Point mutations in a nanobody against a bacterial YdhG-like protein

A helix-borne histidine was the only aromatic residue at the nanobody's site on the target, a bacterial YdhG-like domain-containing protein. It lay beside a patch of aliphatic side chains with acidic residues at its edges. All structures and binding effects described here were predicted by computation, and none was measured at the bench.

Target sequence: MADAKTKPTAASVDEYLASRATAQQLVDCHAIMAICARVTGHPPVMWGPSIVGFGSYSYRYDSGHSGTSCLTGLAVRGKELVVYLMVEDPAQMELLTRLGKHRRTAACLYLKRLADVDTAVLEQLIAASVADLQRRYPGATPA

Starting nanobody (VHH): DVQLVESGGGLVQPGGSLRLSCAASESISRLYLMAWYRQGPGEQRELVAVITQSGLTNYADSVKGRFTISRDNAKNMVYLLMSNLRPEDTAVYYCNRDENGPWGQGTQVTVSS

In silico complex, binder last:
Amino acid sequence: MADAKTKPTAASVDEYLASRATAQQLVDCHAIMAICARVTGHPPVMWGPSIVGFGSYSYRYDSGHSGTSCLTGLAVRGKELVVYLMVEDPAQMELLTRLGKHRRTAACLYLKRLADVDTAVLEQLIAASVADLQRRYPGATPA
Amino acid sequence: DVQLVESGGGLVQPGGSLRLSCAASESISRLYLMAWYRQGPGEQRELVAVITQSGLTNYADSVKGRFTISRDNAKNMVYLLMSNLRPEDTAVYYCNRDENGPWGQGTQVTVSS
Repeated sequence: MADAKTKPTAASVDEYLASRATAQQLVDCHAIMAICARVTGHPPVMWGPSIVGFGSYSYRYDSGHSGTSCLTGLAVRGKELVVYLMVEDPAQMELLTRLGKHRRTAACLYLKRLADVDTAVLEQLIAASVADLQRRYPGATPA
Repeated sequence: DVQLVESGGGLVQPGGSLRLSCAASESISRLYLMAWYRQGPGEQRELVAVITQSGLTNYADSVKGRFTISRDNAKNMVYLLMSNLRPEDTAVYYCNRDENGPWGQGTQVTVSS
């Protein structure tokens, strides 16, 4: 999940990707971006210096601190690609078993190559995460 | 669906040059990433070069400085200019916008003395 300091910017997605991605990562990123755009119905927007984000929602922590985050997105981190999505329920965990080669945290999938995973399963995971966020934050507004 | 037809391959000596062409059946406007791939004898298909909608390019390390990808959106064409060719560049060359196909017939490049 993006932290409260990460906000949409006017920076160029294309320039970000060109500065960070290898040729193979560019192909993989554009394929993932097509999935994210299809699932959210939104164009890519830079969030902070390093996240290509799609859509948005607002949240409030128990401390009273609030912010916004993208519904889903991606980043290039060295030799890995990051896909931002939440996995919380058993159906999502089952999908992960069929995804292919990855590692994960609560809010991130890390992939070396898109070819290492089943893209239909990846799309289902992204869709489930977006739907869950929209259910939890009914005012989640596309930008 | 976009149909892609590769051409321009042939037999060339080491150190020579060749320009490959990829003709698209529909607009390849600024909405597409386009790429060249190659598959050598007994090898997996590998990415060679990419060009983004905005014209930014990137290359496999094995061809950097020798190959140049370009696009002509008005003609729906993508090109690969290959210079200083080596025997290991021998392969069938394909263009595509991603790895999922469909793939064309490709165009054979053979670098041999």

Residues were numbered sequentially along each chain, without an antibody numbering scheme. In the starting model, binder Leu33 in CDR1 rested against that histidine, His30, and against target Leu26 and Val27. Framework Leu47 covered target Ala23, Gln24 and Val27. CDR2 reached target Asp14, Ala21 and Ala23, while Glu99 in CDR3 made polar contacts with target Gln24 and Arg113. Each variant carried one mutation and was compared with the parent, meaning the best design up to that point.

1. Binder Ser54 in CDR2, which hydrogen-bonded to target Asp14, was mutated to Phe. Binding was evaluated for this mutation, which was predicted to hurt it severely, and the starting design remained the parent. The variant could not be placed reliably on the target. Phe has no hydroxyl to offer a carboxylate, and its ring may also have been too bulky here.

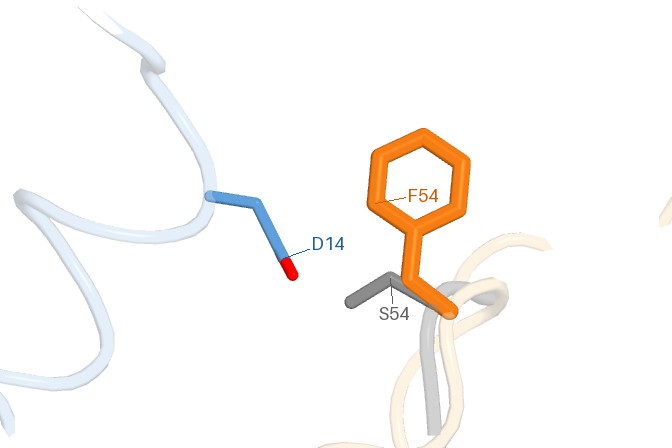
Ser54 to Phe is laid onto the parent's pose beside target Asp14, with the old side chain gray, the new one orange and target residues blue, as in every close-up. Dashes in these pictures mark polar contacts in a single prediction; the description keeps to bonds found in a majority of the models.

2. Binder Leu33 in CDR1, lying against target Leu26, Val27 and His30, was mutated to Ile. The mutation rendered the binder neither more nor less potent in predicted binding and was not kept. Ile33 held Leu26 and His30 but lost Val27, which binder Val50 picked up. The hydrophobic contact seemed simply to have been redistributed.

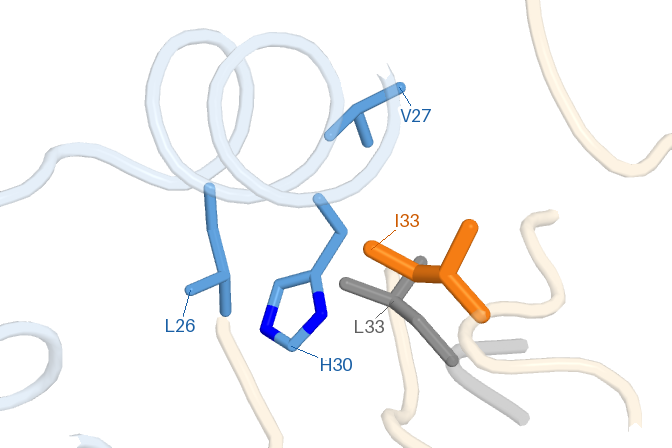
Leu33 to Ile is shown with target Leu26, Val27 and His30.

3. Binder Thr52 in CDR2, which only grazed target Asp14 and His30, was mutated to Arg. The variant's computed binding fell far short of the parent's, and it was dropped. No dependable binding geometry emerged. Although Arg could in principle pair with Asp14, its long, charged side chain probably did not fit the space.

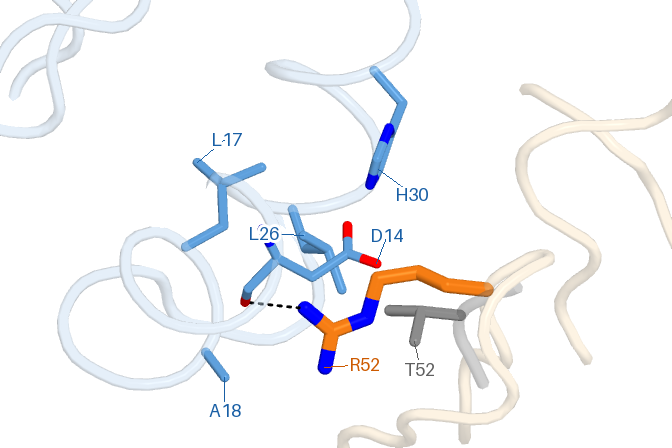
Thr52 to Arg is shown among target Asp14, Leu17, Ala18, Leu26 and His30.

4. The same Thr52, at the fringe of target Asp14 and His30, was mutated to Leu. Once Leu was in place, the binder was predicted to bind more tightly, and this variant became the parent. Leu52 packed against both residues, and binder Ser54 also settled against Asp14. The longer nonpolar side chain likely filled space that Thr had left open.

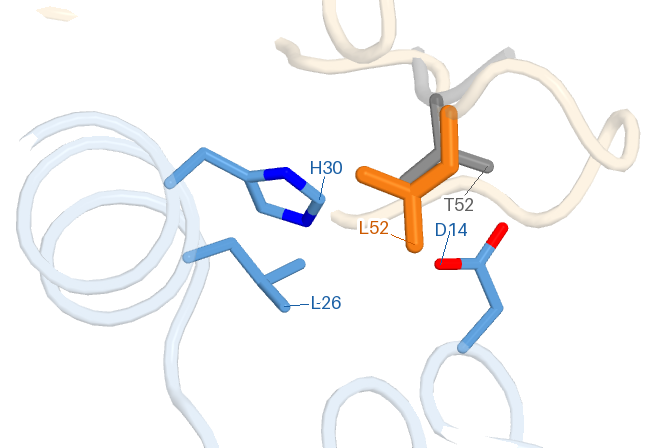
Thr52 to Leu is shown with target Asp14, Leu26 and His30.

5. Binder Leu52, seated against target Asp14 and His30, was mutated to Ala. When binding was computed, the mutation hurt it greatly, so Leu stayed. Ala52 made no lasting contact with the target, and the backbone hydrogen bond between binder Ser54 and Asp14 disappeared. This suggested that Leu52 both supplied its own packing and steadied the neighboring stretch of CDR2.

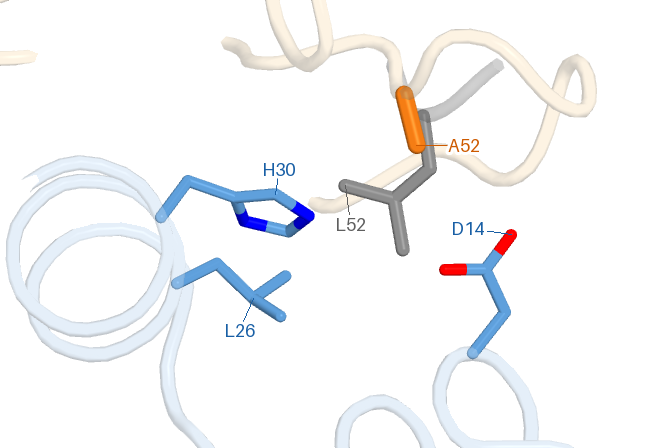
Leu52 to Ala is shown with target Asp14, Leu26 and His30.

6. Binder Tyr32 in CDR1, in faint contact with target His30, was mutated to Pro. The mutation rendered the binder more potent in modelled binding and was carried forward alongside Leu52. Pro32 touched His30 just as faintly, so the contacts did not explain the gain. Proline restricts the backbone and may have held CDR1 in a shape suited to the site.

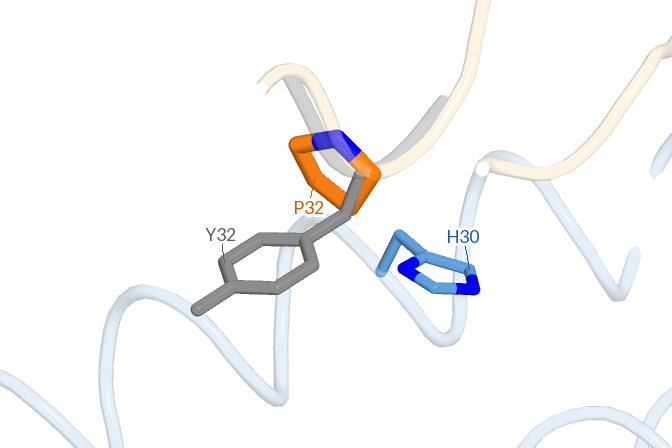
Tyr32 to Pro is shown beside target His30.

7. Binder Gln53 in CDR2, which brushed target Asp14, was mutated to Arg. The variant's predicted binding paralleled that of the parent, which was retained. Arg53 also stayed at the margin of Asp14 and formed no salt bridge. A positive charge near an acidic residue apparently added little without a direct pairing.

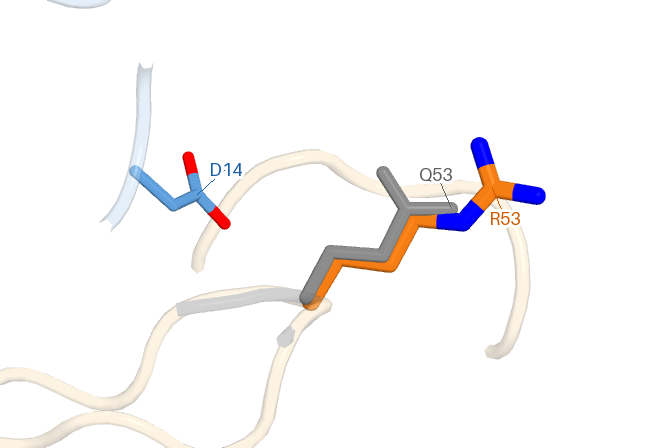
Gln53 to Arg is shown beside target Asp14.

8. Binder Glu99 in CDR3 was mutated to Pro. On the target, the glutamate had hydrogen-bonded to Gln24, leaned on Val27 and formed a salt bridge with Arg113, while sitting near the like charge of Asp28. With Pro installed, the binder was expected to bind about as before, and Glu99 stayed. Pro99 kept only the Val27 contact. Relief from repulsion by Asp28 may have offset the lost polar interactions.

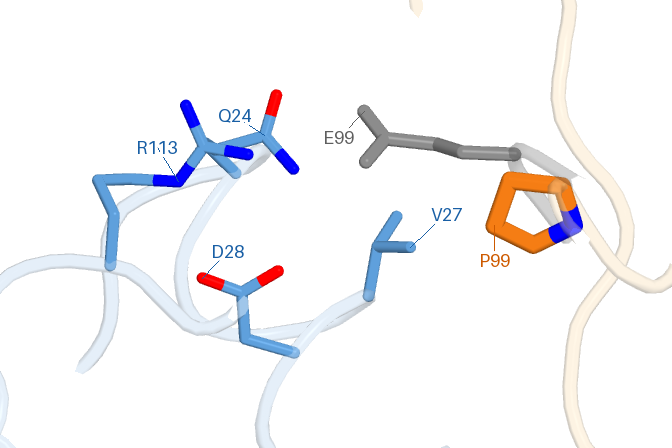
Glu99 to Pro is shown with target Gln24, Val27, Asp28 and Arg113.

9. Binder Val50 in CDR2, resting on target Ala23 and Leu26, was mutated to Ile. Evaluation of this mutation predicted a large loss of binding, and it was discarded. The model gave no trustworthy arrangement of the complex. Ile is only a methylene larger than Val, so the result suggested a closely fitted position with little room to spare.

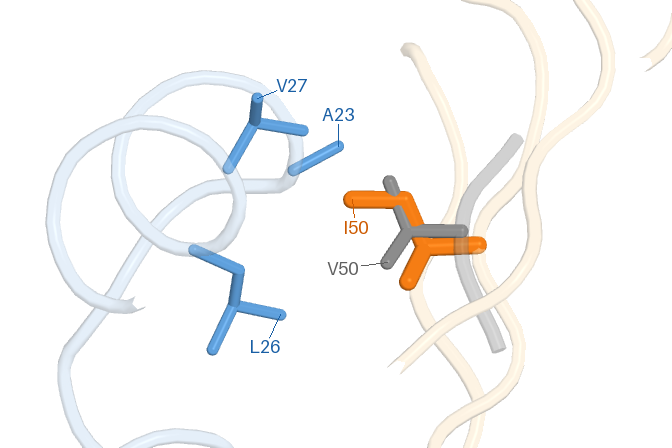
Val50 to Ile is shown with target Ala23, Leu26 and Val27.

10. Binder Leu52, which contacted target Asp14 and His30, was mutated to His. The mutation left the binder far less potent in computed binding, and the parent stood. Where the variant would sit on the target remained uncertain. A flat, polar imidazole was probably a poor substitute for the branched hydrocarbon of Leu, despite their broadly similar size.

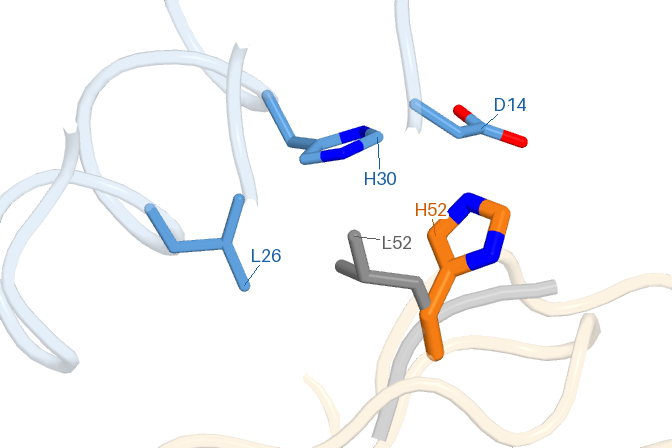
Leu52 to His is shown with target Asp14, Leu26 and His30.

11. Binder Leu52, against the same Asp14 and His30 of the target, was mutated to Phe. The variant's modelled binding underperformed the parent's by a wide margin, and Leu was kept. The nanobody took a different pose, with Phe52 against target Met86, Val87 and Glu88, away from the original site. Hydrophobicity alone seemed insufficient at this position, where a rigid ring presumably could not be accommodated.

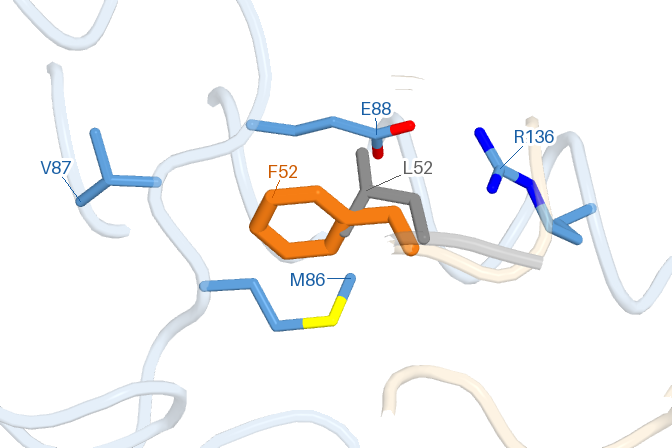
Leu52 to Phe is shown with the parent laid onto the new pose, near target Met86, Val87, Glu88 and Arg136.

12. Binder Leu56 in CDR2, lying across target Asp14, Glu15 and Ala18, was mutated to His. Once this mutation was made, the binder was predicted to hold the target more tightly, and His56 joined Pro32 and Leu52 in the parent. His56 rested on Glu15 and Ala18 but no longer on Asp14. A polar ring plausibly suited this acidic surface better than Leu had, although no new hydrogen bond or salt bridge appeared.

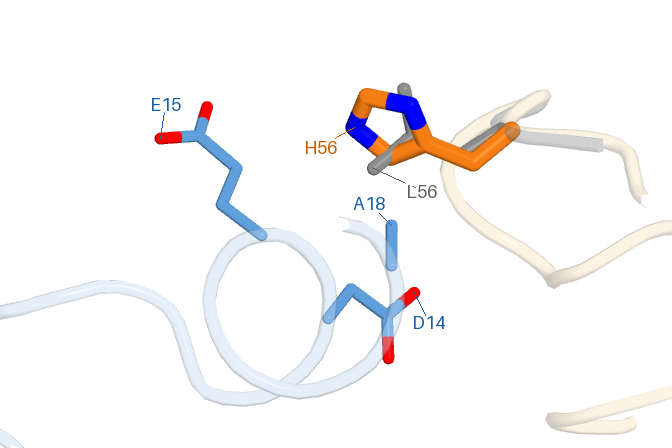
Leu56 to His is shown with target Asp14, Glu15 and Ala18.

13. Binder Glu99 to Pro was tried in the parent carrying His56, where Glu99 still engaged target Gln24, Val27 and Arg113 and lay close to Asp28. Binding was computed for the mutation, which neither helped nor hurt appreciably, and it was not taken forward. Only the contact with Val27 survived. As in variant 8, the glutamate's favorable and unfavorable interactions may have roughly cancelled.

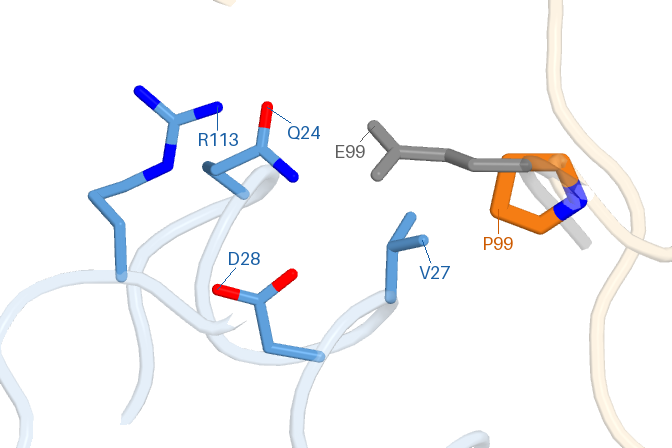
Glu99 to Pro is drawn alongside target Gln24, Val27, Asp28 and Arg113.

14. Binder Val50, in contact with target Ala23 and Leu26, was mutated to Leu. The mutation was predicted to render the binder far less potent, so Val remained. Leu50 kept both contacts, but binder Leu52 came away from target Asp14 and Leu26, and the backbone hydrogen bond between binder Ser54 and Asp14 was lost. The extra bulk probably displaced the rest of CDR2, a reading that also fitted the Ile result.

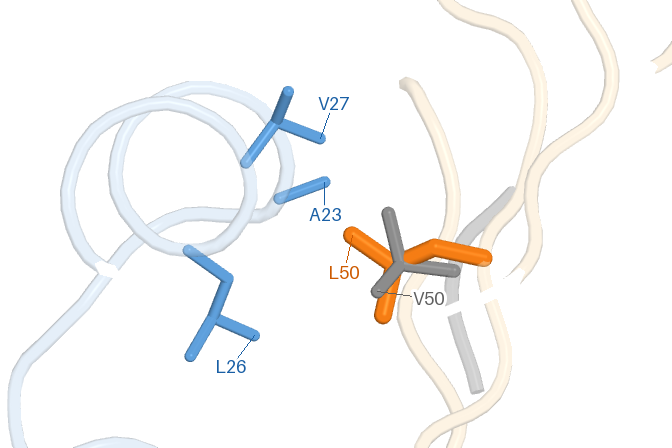
Val50 to Leu is shown with target Ala23, Leu26 and Val27.

15. Binder Gln53 to Arg was tried in the parent carrying His56, where Gln53 still only skimmed target Asp14. The variant's expected binding roughly matched the parent's, and Gln was retained. Arg53 again made only marginal contact with Asp14. In both backgrounds, this side chain seemed too peripheral for its charge to matter.

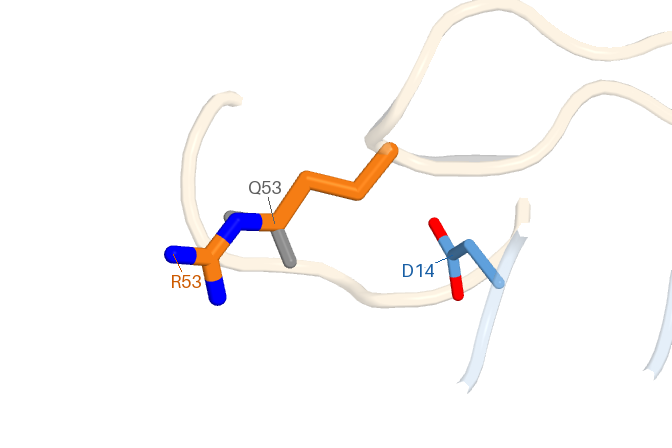
Gln53 to Arg is drawn alongside target Asp14.

16. Binder Pro32, which by now lay snugly against target His30, was mutated to Glu. With Glu in place, the binder was predicted to bind more loosely, and Pro was kept. Glu32 also lay against His30, so the contacts did not account for the loss. Greater backbone freedom may have contributed, as with Tyr here, and so may an added negative charge near an acidic site.

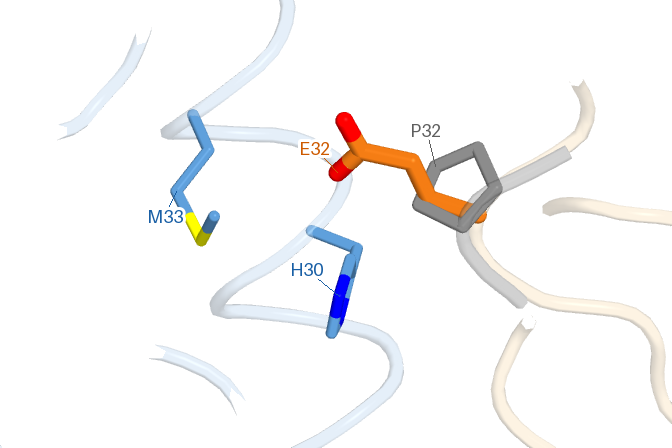
Pro32 to Glu is shown with target His30 and Met33.

17. Binder Tyr59 in CDR2, which scarcely reached target Ala23, was mutated to Lys. Binding was modelled for the mutation, which made little difference either way, and the parent was unchanged. Lys59 had the same glancing contact with Ala23. Tolerance of such different side chains suggested that the position contributed little to the interface.

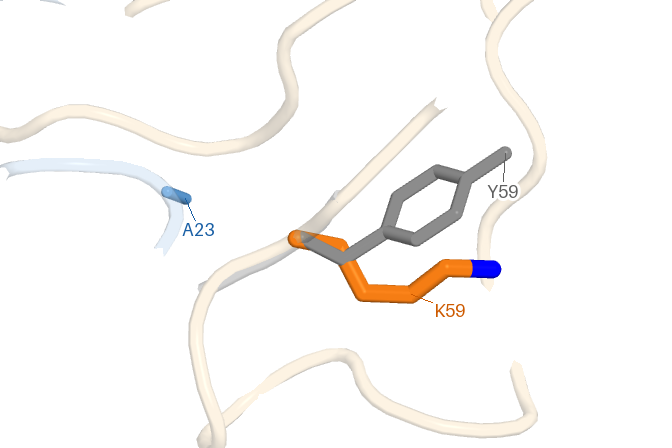
Tyr59 to Lys is shown beside target Ala23.

The best design overall was variant 12, which combined Tyr32 to Pro, Thr52 to Leu and Leu56 to His. Its predicted binding was far better than that of the starting nanobody, and its interface was modelled with confidence.

Final sequence: DVQLVESGGGLVQPGGSLRLSCAASESISRLPLMAWYRQGPGEQRELVAVILQSGHTNYADSVKGRFTISRDNAKNMVYLLMSNLRPEDTAVYYCNRDENGPWGQGTQVTVSS

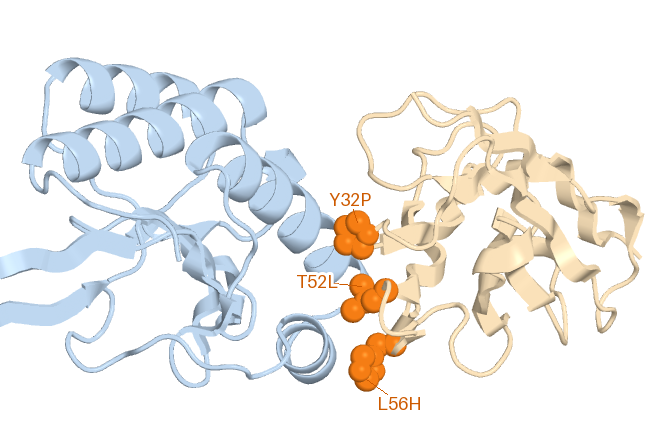
The whole final complex is shown with the target pale blue, the binder pale orange and the side chains that differ from the start as orange spheres.

The predictions favored a binder that covered target Ala23, Leu26, Val27 and His30 with closely fitted aliphatic side chains. Binder Leu33, Leu47, Val50 and Leu52 supplied this core. Position 33 accepted Ile, and Leu47 was never varied. Position 50 did best with Val, and position 52 with Leu, which spanned target Asp14 and Leu26 in the final model and outperformed the smaller Thr and Ala.

Around the core, the predictions favored Pro at binder position 32 beside target His30, and polar residues facing the acidic helix: a small, hydrogen-bonding Ser54 at target Asp14, and His56 over target Glu15 and Ala18. Binder Asn58 hydrogen-bonded to the backbone of target Ala21, though its importance went untested. Positions 53, 59 and 99 tolerated the replacements tried, even when a salt bridge was lost. The changes to avoid, on these predictions, were Glu at 32, Phe at 54, enlargement to Ile or Leu at 50, and a very small, charged or aromatic side chain at 52.